User: This site on a YugN-like family protein sets an exposed strand beside a helix that mixes greasy, polar and charged side chains. How does a nanobody cover the greasy parts while giving the polar groups partners?

Target sequence: MIFENTGLVGLQSDLLYLDESAEKAGFIRWQWEYYRATYDCKIEDSAGGGDYFLRVNTRAVEGKLEKPDAVLAIEAVYLGKATFPHGLEYESSVPQTVLNTAGERILELKRLLEA

Starting nanobody: QVQLVESGGGVVQPGRSLRLSCAASGSSSNLNIMGWYRQAPGKQRELVASIASDDDYANYADSVKGRFTISRDNSKNTMYLQMNSLKPEDTAVYYCYAIYLDPGGRPTIYIYTYWGQGTQVTVSS

The two are predicted to dock like this:
Amino acid sequence: MIFENTGLVGLQSDLLYLDESAEKAGFIRWQWEYYRATYDCKIEDSAGGGDYFLRVNTRAVEGKLEKPDAVLAIEAVYLGKATFPHGLEYESSVPQTVLNTAGERILELKRLLEA
Amino acid sequence: QVQLVESGGGVVQPGRSLRLSCAASGSSSNLNIMGWYRQAPGKQRELVASIASDDDYANYADSVKGRFTISRDNSKNTMYLQMNSLKPEDTAVYYCYAIYLDPGGRPTIYIYTYWGQGTQVTVSS
């Protein structure tokens, strides 16, 4: 599930400030490459017993992620259901409570990054 | 579009109560989330409370838990914030906000965010 009109796409931040802002909004950086990072917010659906991840994709536009002053740009925001061992799937319907939580986390992250 | 109008702000002594209201009007009635941010002088806006339309799930900042209660009246399209045991640090402009999640067409969701103009709350002796 892809979120549009978030106000996040195209925002830029240095790595240190982005990590701090993301943590305040409930996200954790999940790094796989020198030039890209994903920020994941876990959303639990206790009623349905599934876990969902709200994921923010970023790309380095200056420097490398090994340095705190690397500059990252947000590219996409999407949501998926967790699969074993560490994947996402998009075939399952997303509970409205999960979507509502995702919307709040997106607004909070935007507020912190535009401050 | 959706318009949000706040009311109920004012000047009160510490330990007193205020009730804020936010009335929503416009072409859309399907607001997924309504809530309050506040901004004290020289500070960033911060989340105070929010409430989801579907299950009345409420979320509160730690600083207001146990003192503030958020609620909705869907028949009036109005949200309320009951603020009890007010403290000087609660002094801020309080902004009503709302989020509409438009399904647009799967797999895409469009997010629309609306803000009120703000209402001043001042807690001082």
């Amino acid at each position: 599930m892809i979120f549009e009109n978030t106000g996040l796409v195209g925002l830029q931040s240095d790595l240190l400030y982005l990590d701090e802002s993301a943590e305040k909004a409930g996200f954790i950086r999940w790094q796989w490459e020198y030039y890209r990072a994903t920020y994941d917010c876990k959303i639990e659906d206790s009623a349905g017993g599934g876990d969902y991840f709200l994921r923010v994709n970023t790309r380095a536009v200056e420097g490398k992620l090994e340095k705190p002053d690397a500059v990252l740009a947000i590219e996409a925001v999407y949501l998926g259901k967790a699969t074993f061992p560490h994947g996402l799937e998009y075939e399952s319907s997303v509970p409205q409570t999960v979507l509502n939580t995702a919307g709040e986390r997106i607004l909070e992250l935007k507020r912190l990054l535009e401050a | 579009q959706v318009q949000l109008v706040e009311s109920g702000g004012g000047v009160v002594q510490p330990g007193r109560s205020l009730r804020l209201s936010c009335a929503a009007s416009g072409s859309s009635s399907n607001l997924n989330i309504m809530g309050w941010y506040r901004q004290a002088p020289g500070k960033q806006r911060e989340l105070v409370a929010s409430i989801a339309s579907d299950d009345d799930y409420a979320n509160y900042a730690d600083s207001v838990k146990g003192r503030f209660t958020i609620s909705r009246d869907n028949s009036k399209n109005t949200m309320y914030l009951q603020m009890n045991s007010l403290k000087p640090e609660d002094t801020a402009v309080y902004y009503c906000y709302a989020i509409y999640l438009d399904p647009g067409g799967r797999p895409t969701i469009y997010i629309y965010t609306y803000w009120g103009q703000g209402t001043q709350v001042t807690v001082s002796s």

Advisor: In the starting model, the nanobody's CDR3 pairs with the target's strand at I2 and E4, while its CDRs and framework lie along the target's helix from Q96 to R111. All structures here are predicted, and every outcome comes from a computed assessment of the interface, not a measurement. Numbering runs sequentially along each chain rather than following an antibody scheme.

User: What do I109P and Y110N do in the nanobody's CDR3?

Advisor: I109 rests against the target's M1, F3 and L99 and pairs its backbone with I2 and E4, while Y110 lies against E4. The variant badly underperforms in silico, with no reliable binding mode. Proline lacks a backbone NH and probably disrupts the strand pairing, though Y110N may contribute.

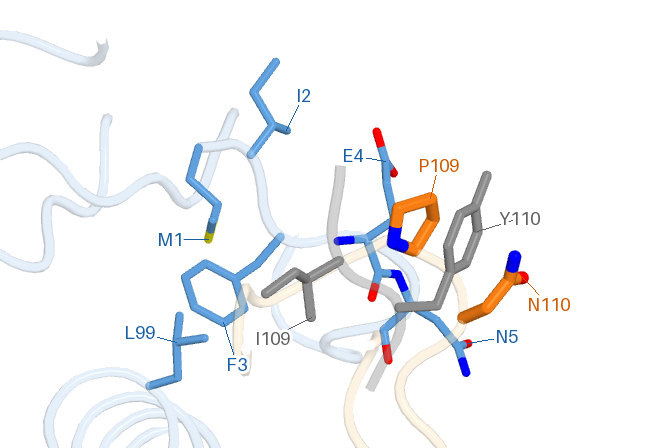
I109P and Y110N overlaid on the earlier pose near target M1 to N5 and L99, with old side chains gray, new ones orange and target residues blue. In every panel, a dashed line is a polar contact in that particular model; only those that persist from model to model count as bonds in the text.

User: And I109V alone?

Advisor: This shortens the side chain that meets the target's M1, F3 and L99. Predicted affinity is essentially unchanged, so the start remains the running best. Valine keeps the backbone pairing and the M1 and F3 contacts but loses L99. Its branched, strand-friendly shape seems sufficient.

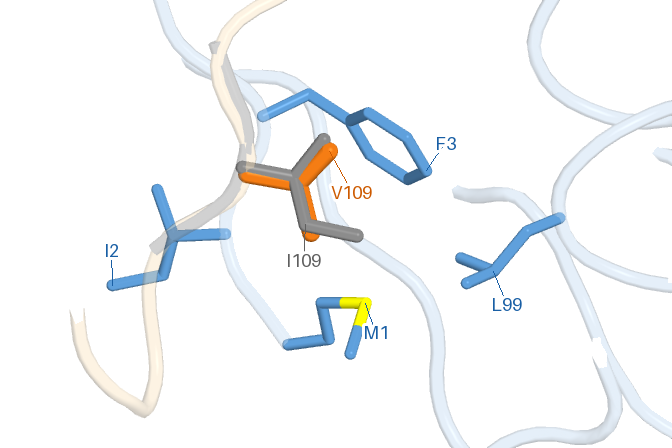
I109V with target M1, I2, F3 and L99.

User: What about I109K with Y110R?

Advisor: These replace the isoleucine on the target's greasy patch and the tyrosine beside its E4. Predicted affinity decreases sharply, and the model cannot settle on a pose. Burying a lysine charge against the target's F3 and L99 is a plausible cause, but the substitutions are not separated.

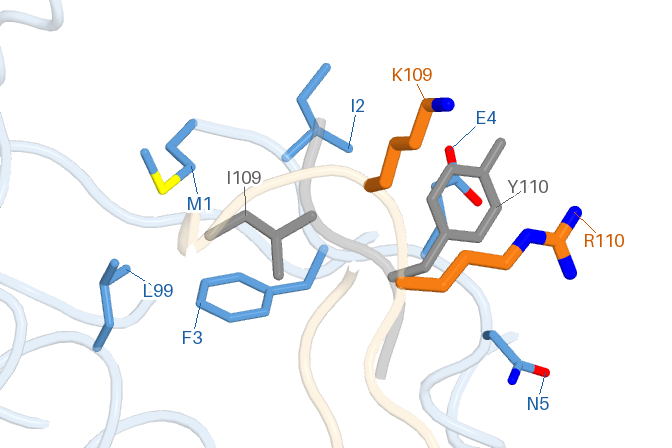
I109K and Y110R overlaid on the earlier pose near target M1 to N5 and L99.

User: How does S50P fare in CDR2?

Advisor: S50 hydrogen-bonds to the target's E104. Predicted affinity is far lower, and the placement becomes uncertain. Proline removes the hydroxyl and constrains the backbone, either of which might matter in this particular design.

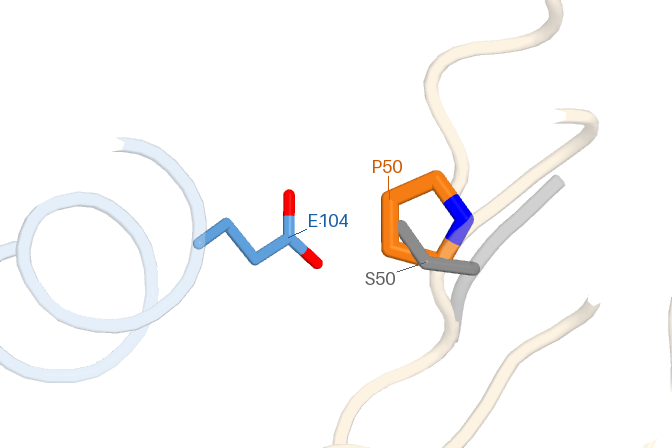
S50P overlaid on the earlier pose beside target E104.

User: Suppose N32T comes with S50G.

Advisor: N32, in CDR1, only grazes the target's Q96 and N100, and S50 donates its bond to E104. This variant also underperforms heavily in silico and has no dependable pose. Glycine cannot supply that bond and threonine changes the polar shape near the helix, so either could be responsible.

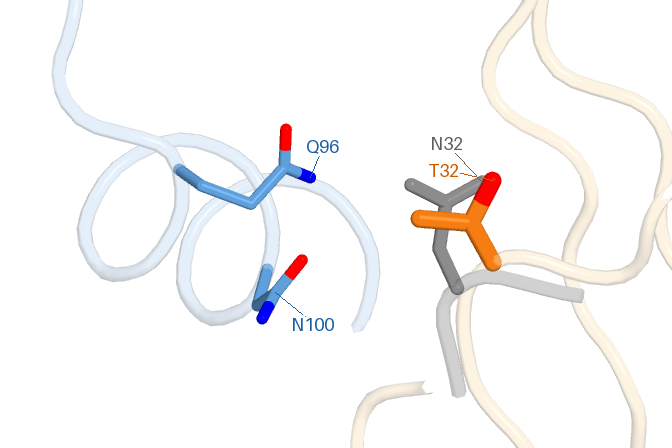
N32T near target Q96 and N100.

User: What happens with I33T and N59F?

Advisor: I33, in CDR1, sits against the target's N100 and E104, while N59, in CDR2, just brushes E104. Predicted affinity decreases steeply, leaving no trustworthy complex. Threonine may cover the helix less well, or phenylalanine may crowd the acidic side chain.

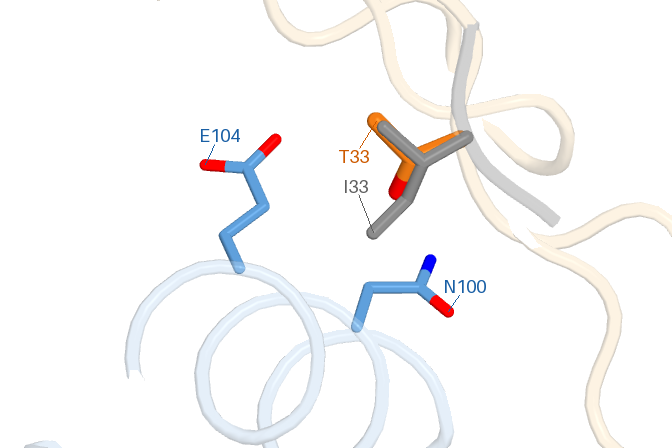
I33T overlaid on the earlier pose by target N100 and E104.

User: And I33K together with Y97K?

Advisor: I33 covers the target's N100 and E104, and Y97, in CDR3, leans on its L107. Predicted affinity is much lower, with no secure docking. Both substitutions put charge where a largely nonpolar side chain meets the helix, which probably costs packing.

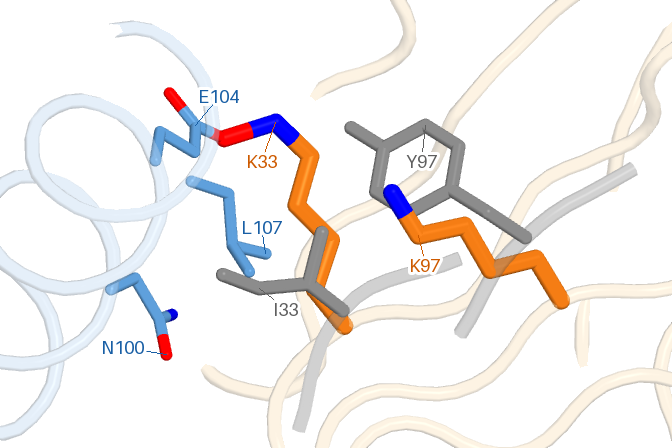
I33K and Y97K with target N100, E104 and L107.

User: What does N32M do by itself?

Advisor: The asparagine makes only glancing contact with the target's Q96 and N100. Methionine underperforms in silico by a wide margin, and no convincing pose emerges. Such light contacts do not explain the loss; the asparagine may help shape CDR1 or suit the polar surroundings.

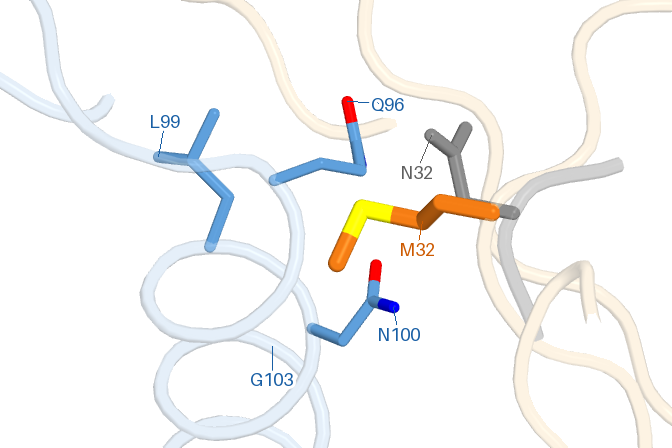
N32M near target Q96, L99, N100 and G103.

User: How about P103R and R106L in CDR3?

Advisor: P103 has no consistent target contact, and R106 skims the target's E91 and S92. The variant outperforms the start in silico and becomes the running best. R103 hydrogen-bonds to the target's Q96 and lies along L99, while L106 only grazes M1. Arginine's long stem and polar tip plausibly suit that end of the helix, but the credit belongs to the pair.

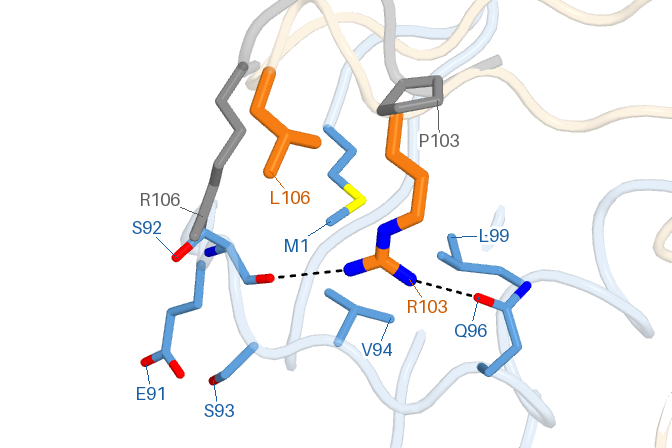
P103R and R106L with target M1, E91 to V94, Q96 and L99.

User: On that background, what does P107N do?

Advisor: P107, in CDR3, makes a backbone hydrogen bond with the target's I2. Predicted affinity increases, and the substitution is carried forward. N107 makes the same bond, so the contacts do not explain the gain. Removing the proline ring may let the loop approach the strand with less strain.

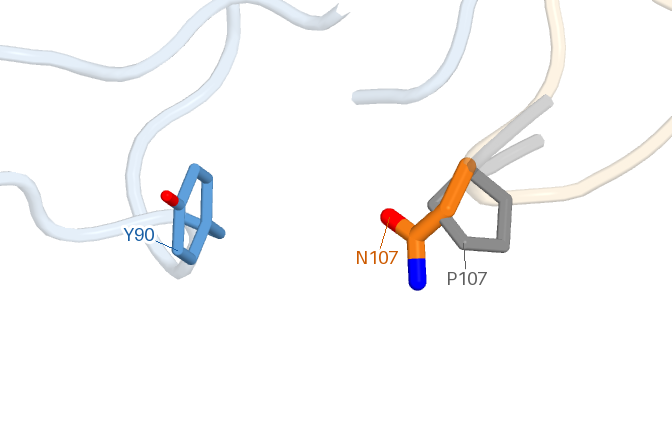
P107N near target Y90.

User: What of T108V with T113E, also in CDR3?

Advisor: T108 touches the target's E4, and T113 its L107. Predicted affinity stays about level, and neither is adopted here. V108 keeps the E4 contact, while E113 retains L107 and forms a salt bridge with the target's K110. Meanwhile, the nanobody's R45 loses its backbone bond to the target's R111 and sits near that like charge, perhaps offsetting the bridge.

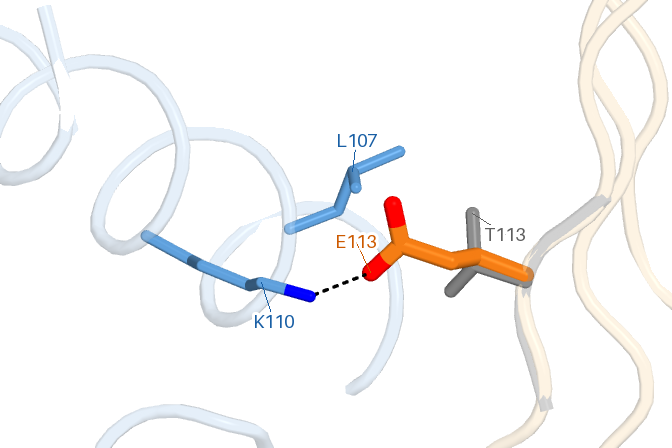
T113E with target L107 and K110.

User: And Y57N with L101K?

Advisor: Y57, in CDR2, contacts the target's T97, and L101, in CDR3, contacts its L99. Predicted affinity falls far below that of the running best, and the pose is unreliable. Losing the aromatic ring, placing a charge against leucine, or both could account for it.

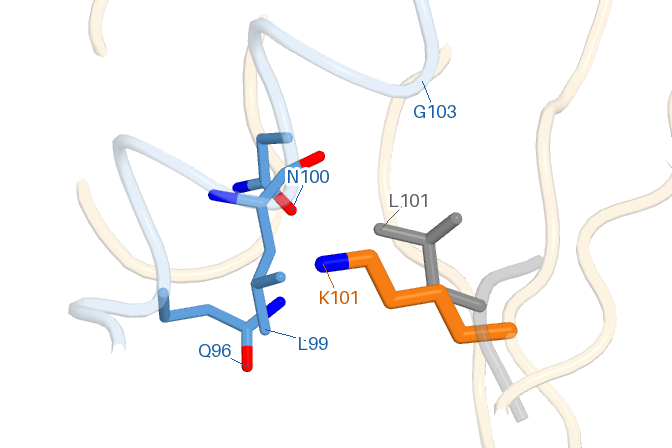
L101K overlaid on the earlier pose near target Q96, L99, N100 and G103.

User: What if I33K is made alone?

Advisor: The isoleucine still lies across the target's N100 and E104. The variant underperforms severely in silico, without a credible pose, so this substitution is damaging even without Y97K. A nearby glutamate does not guarantee a useful salt bridge, and this position seems to need compact nonpolar bulk.

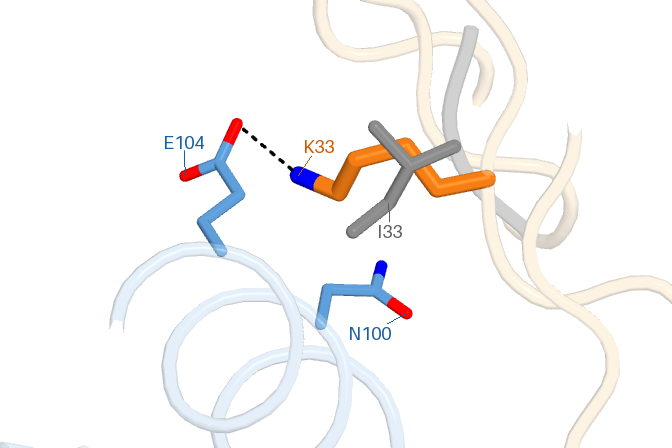
I33K beside target N100 and E104.

User: How do N59K and Y110K compare with the running best?

Advisor: N59 is at the fringe of the target's E104, and Y110 lies against its E4. Predicted affinity is higher, and both are kept. K59 forms a salt bridge with E104, whereas K110 of the nanobody only brushes E4. The bridge is the likelier contributor, though it is not isolated. Tolerance of lysine at 110 also points toward position 109 as the problem in the earlier paired changes there.

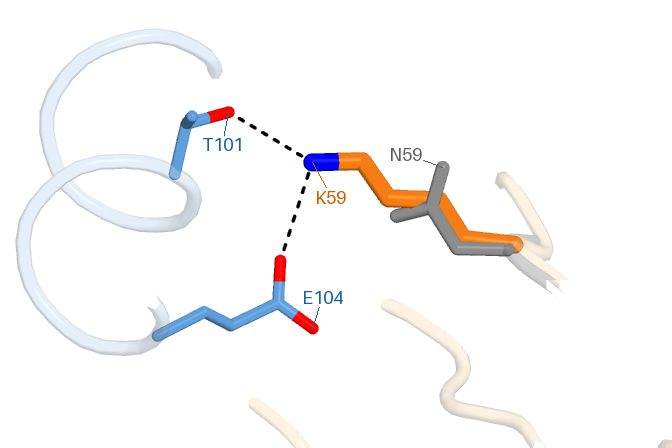
N59K with target T101 and E104.

User: What about combining I109V, I111F and T113E?

Advisor: I109 meets the target's M1, F3 and L99. I111 touches its I106 and makes backbone bonds to E4 and N5, and T113 touches L107. The combination outperforms the running best in silico and replaces it.

V109 preserves the isoleucine's contacts. F111 keeps the backbone bonds and spreads over the target's T6, G103, I106 and L107, and E113 bridges to its K110 and R111. The nanobody's Y37 and R45 lose their hydrogen bonds to the target's E108 and R111. The ring probably fills space between strand and helix. The other substitutions appeared earlier in neutral variants, which makes I111F the leading explanation without proving it.

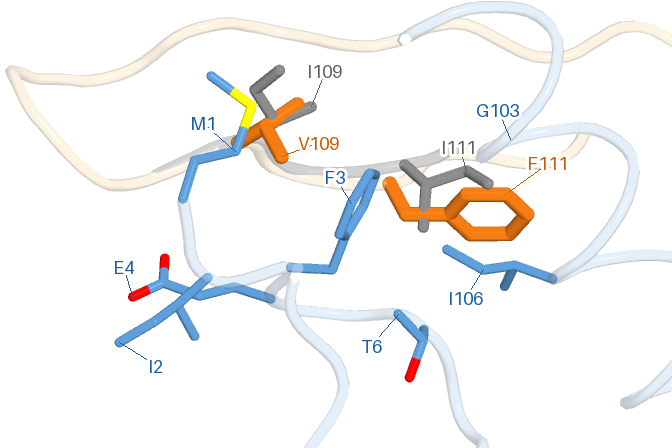
I111F and I109V with target M1 to E4, T6, G103 and I106.

User: What follows from N32D and I99Y?

Advisor: N32 now hydrogen-bonds to the target's N100, and I99, in CDR3, rests on its E104 and L107. Predicted affinity decreases greatly, so both are dropped. D32 bonds to the target's Q96 instead. Y99 hydrogen-bonds to the helix backbone and contacts N100, G103 and E104, but no longer L107. The nanobody's I33 loses E104, and its D54 loses Q96 and N100. The larger ring may displace its neighbours, although every variant that changes N32 fares poorly.

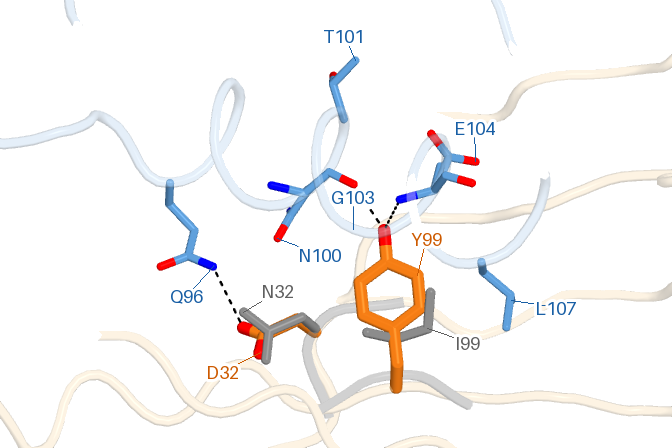
I99Y and N32D with target Q96, N100, G103, E104 and L107.

User: And S50P with R103D?

Advisor: S50 hydrogen-bonds to the target's E104, while R103 bonds to its V94 backbone and lies along L99. Predicted affinity is about the same, and the running best stays. P50 rests against E104, D103 has no lasting contact, and the nanobody's K59 loses its salt bridge. The contacts do not explain this tolerance, given how poorly S50P fares in the starting design. The improved CDR3 may now hold the complex well enough to absorb these losses.

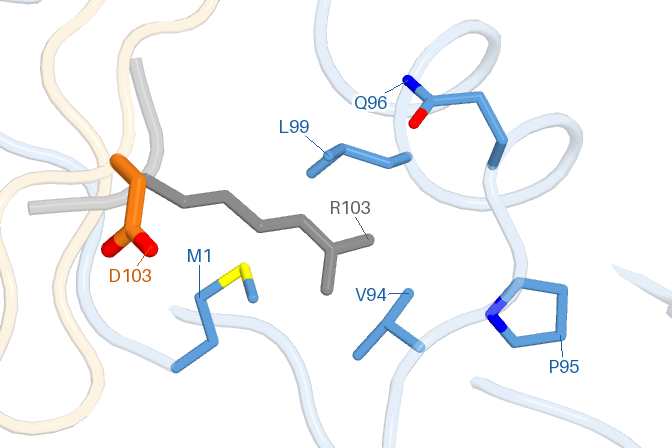
R103D near target M1, V94, P95, Q96 and L99.

User: Which design comes out best overall?

Advisor: It carries N59K, P103R, R106L, P107N, I109V, Y110K, I111F and T113E. Its predicted affinity is far higher than the start's, and its interface is modelled with confidence.

Final nanobody: QVQLVESGGGVVQPGRSLRLSCAASGSSSNLNIMGWYRQAPGKQRELVASIASDDDYAKYADSVKGRFTISRDNSKNTMYLQMNSLKPEDTAVYYCYAIYLDRGGLNTVKFYEYWGQGTQVTVSS

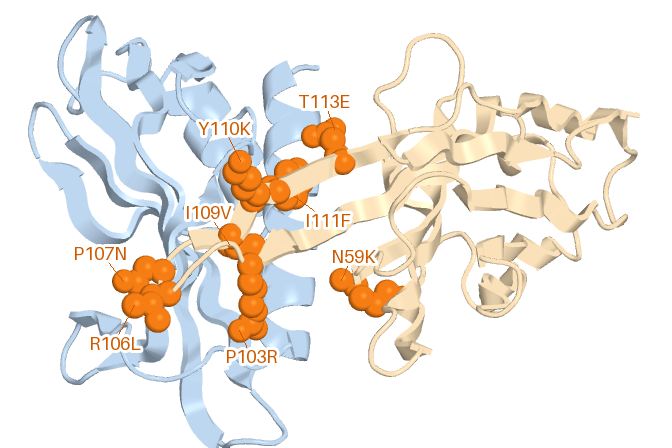
The final complex, with the target pale blue, the nanobody pale orange and side chains that differ from the start shown as orange spheres.

User: What does this target want from a binder?

Advisor: The predictions favor a CDR3 that pairs with the target's strand through the backbone at nanobody positions 107, 109 and 111. Asparagine does better than proline at 107. Position 109 suits isoleucine or valine against the target's M1, F3 and L99, and the best design has an aromatic ring at 111 reaching toward its G103, I106 and L107.

Along the helix, they favor keeping the nanobody's N32 near the target's N100, and the largely nonpolar I33, Y97, I99 and L101 over the helix face. Charges fit around the edges, with lysine at 59 facing the target's E104 and glutamate at 113 facing its K110 and R111, though neither is shown to help alone. The nanobody's S50 and R103 make useful-looking bonds but can be replaced together in the improved design.

The predictions argue against lysine at 33 and methionine at 32. On the weaker evidence of paired substitutions, they also disfavor proline at 109, tyrosine at 99, and lysine at 97, 101 or 109.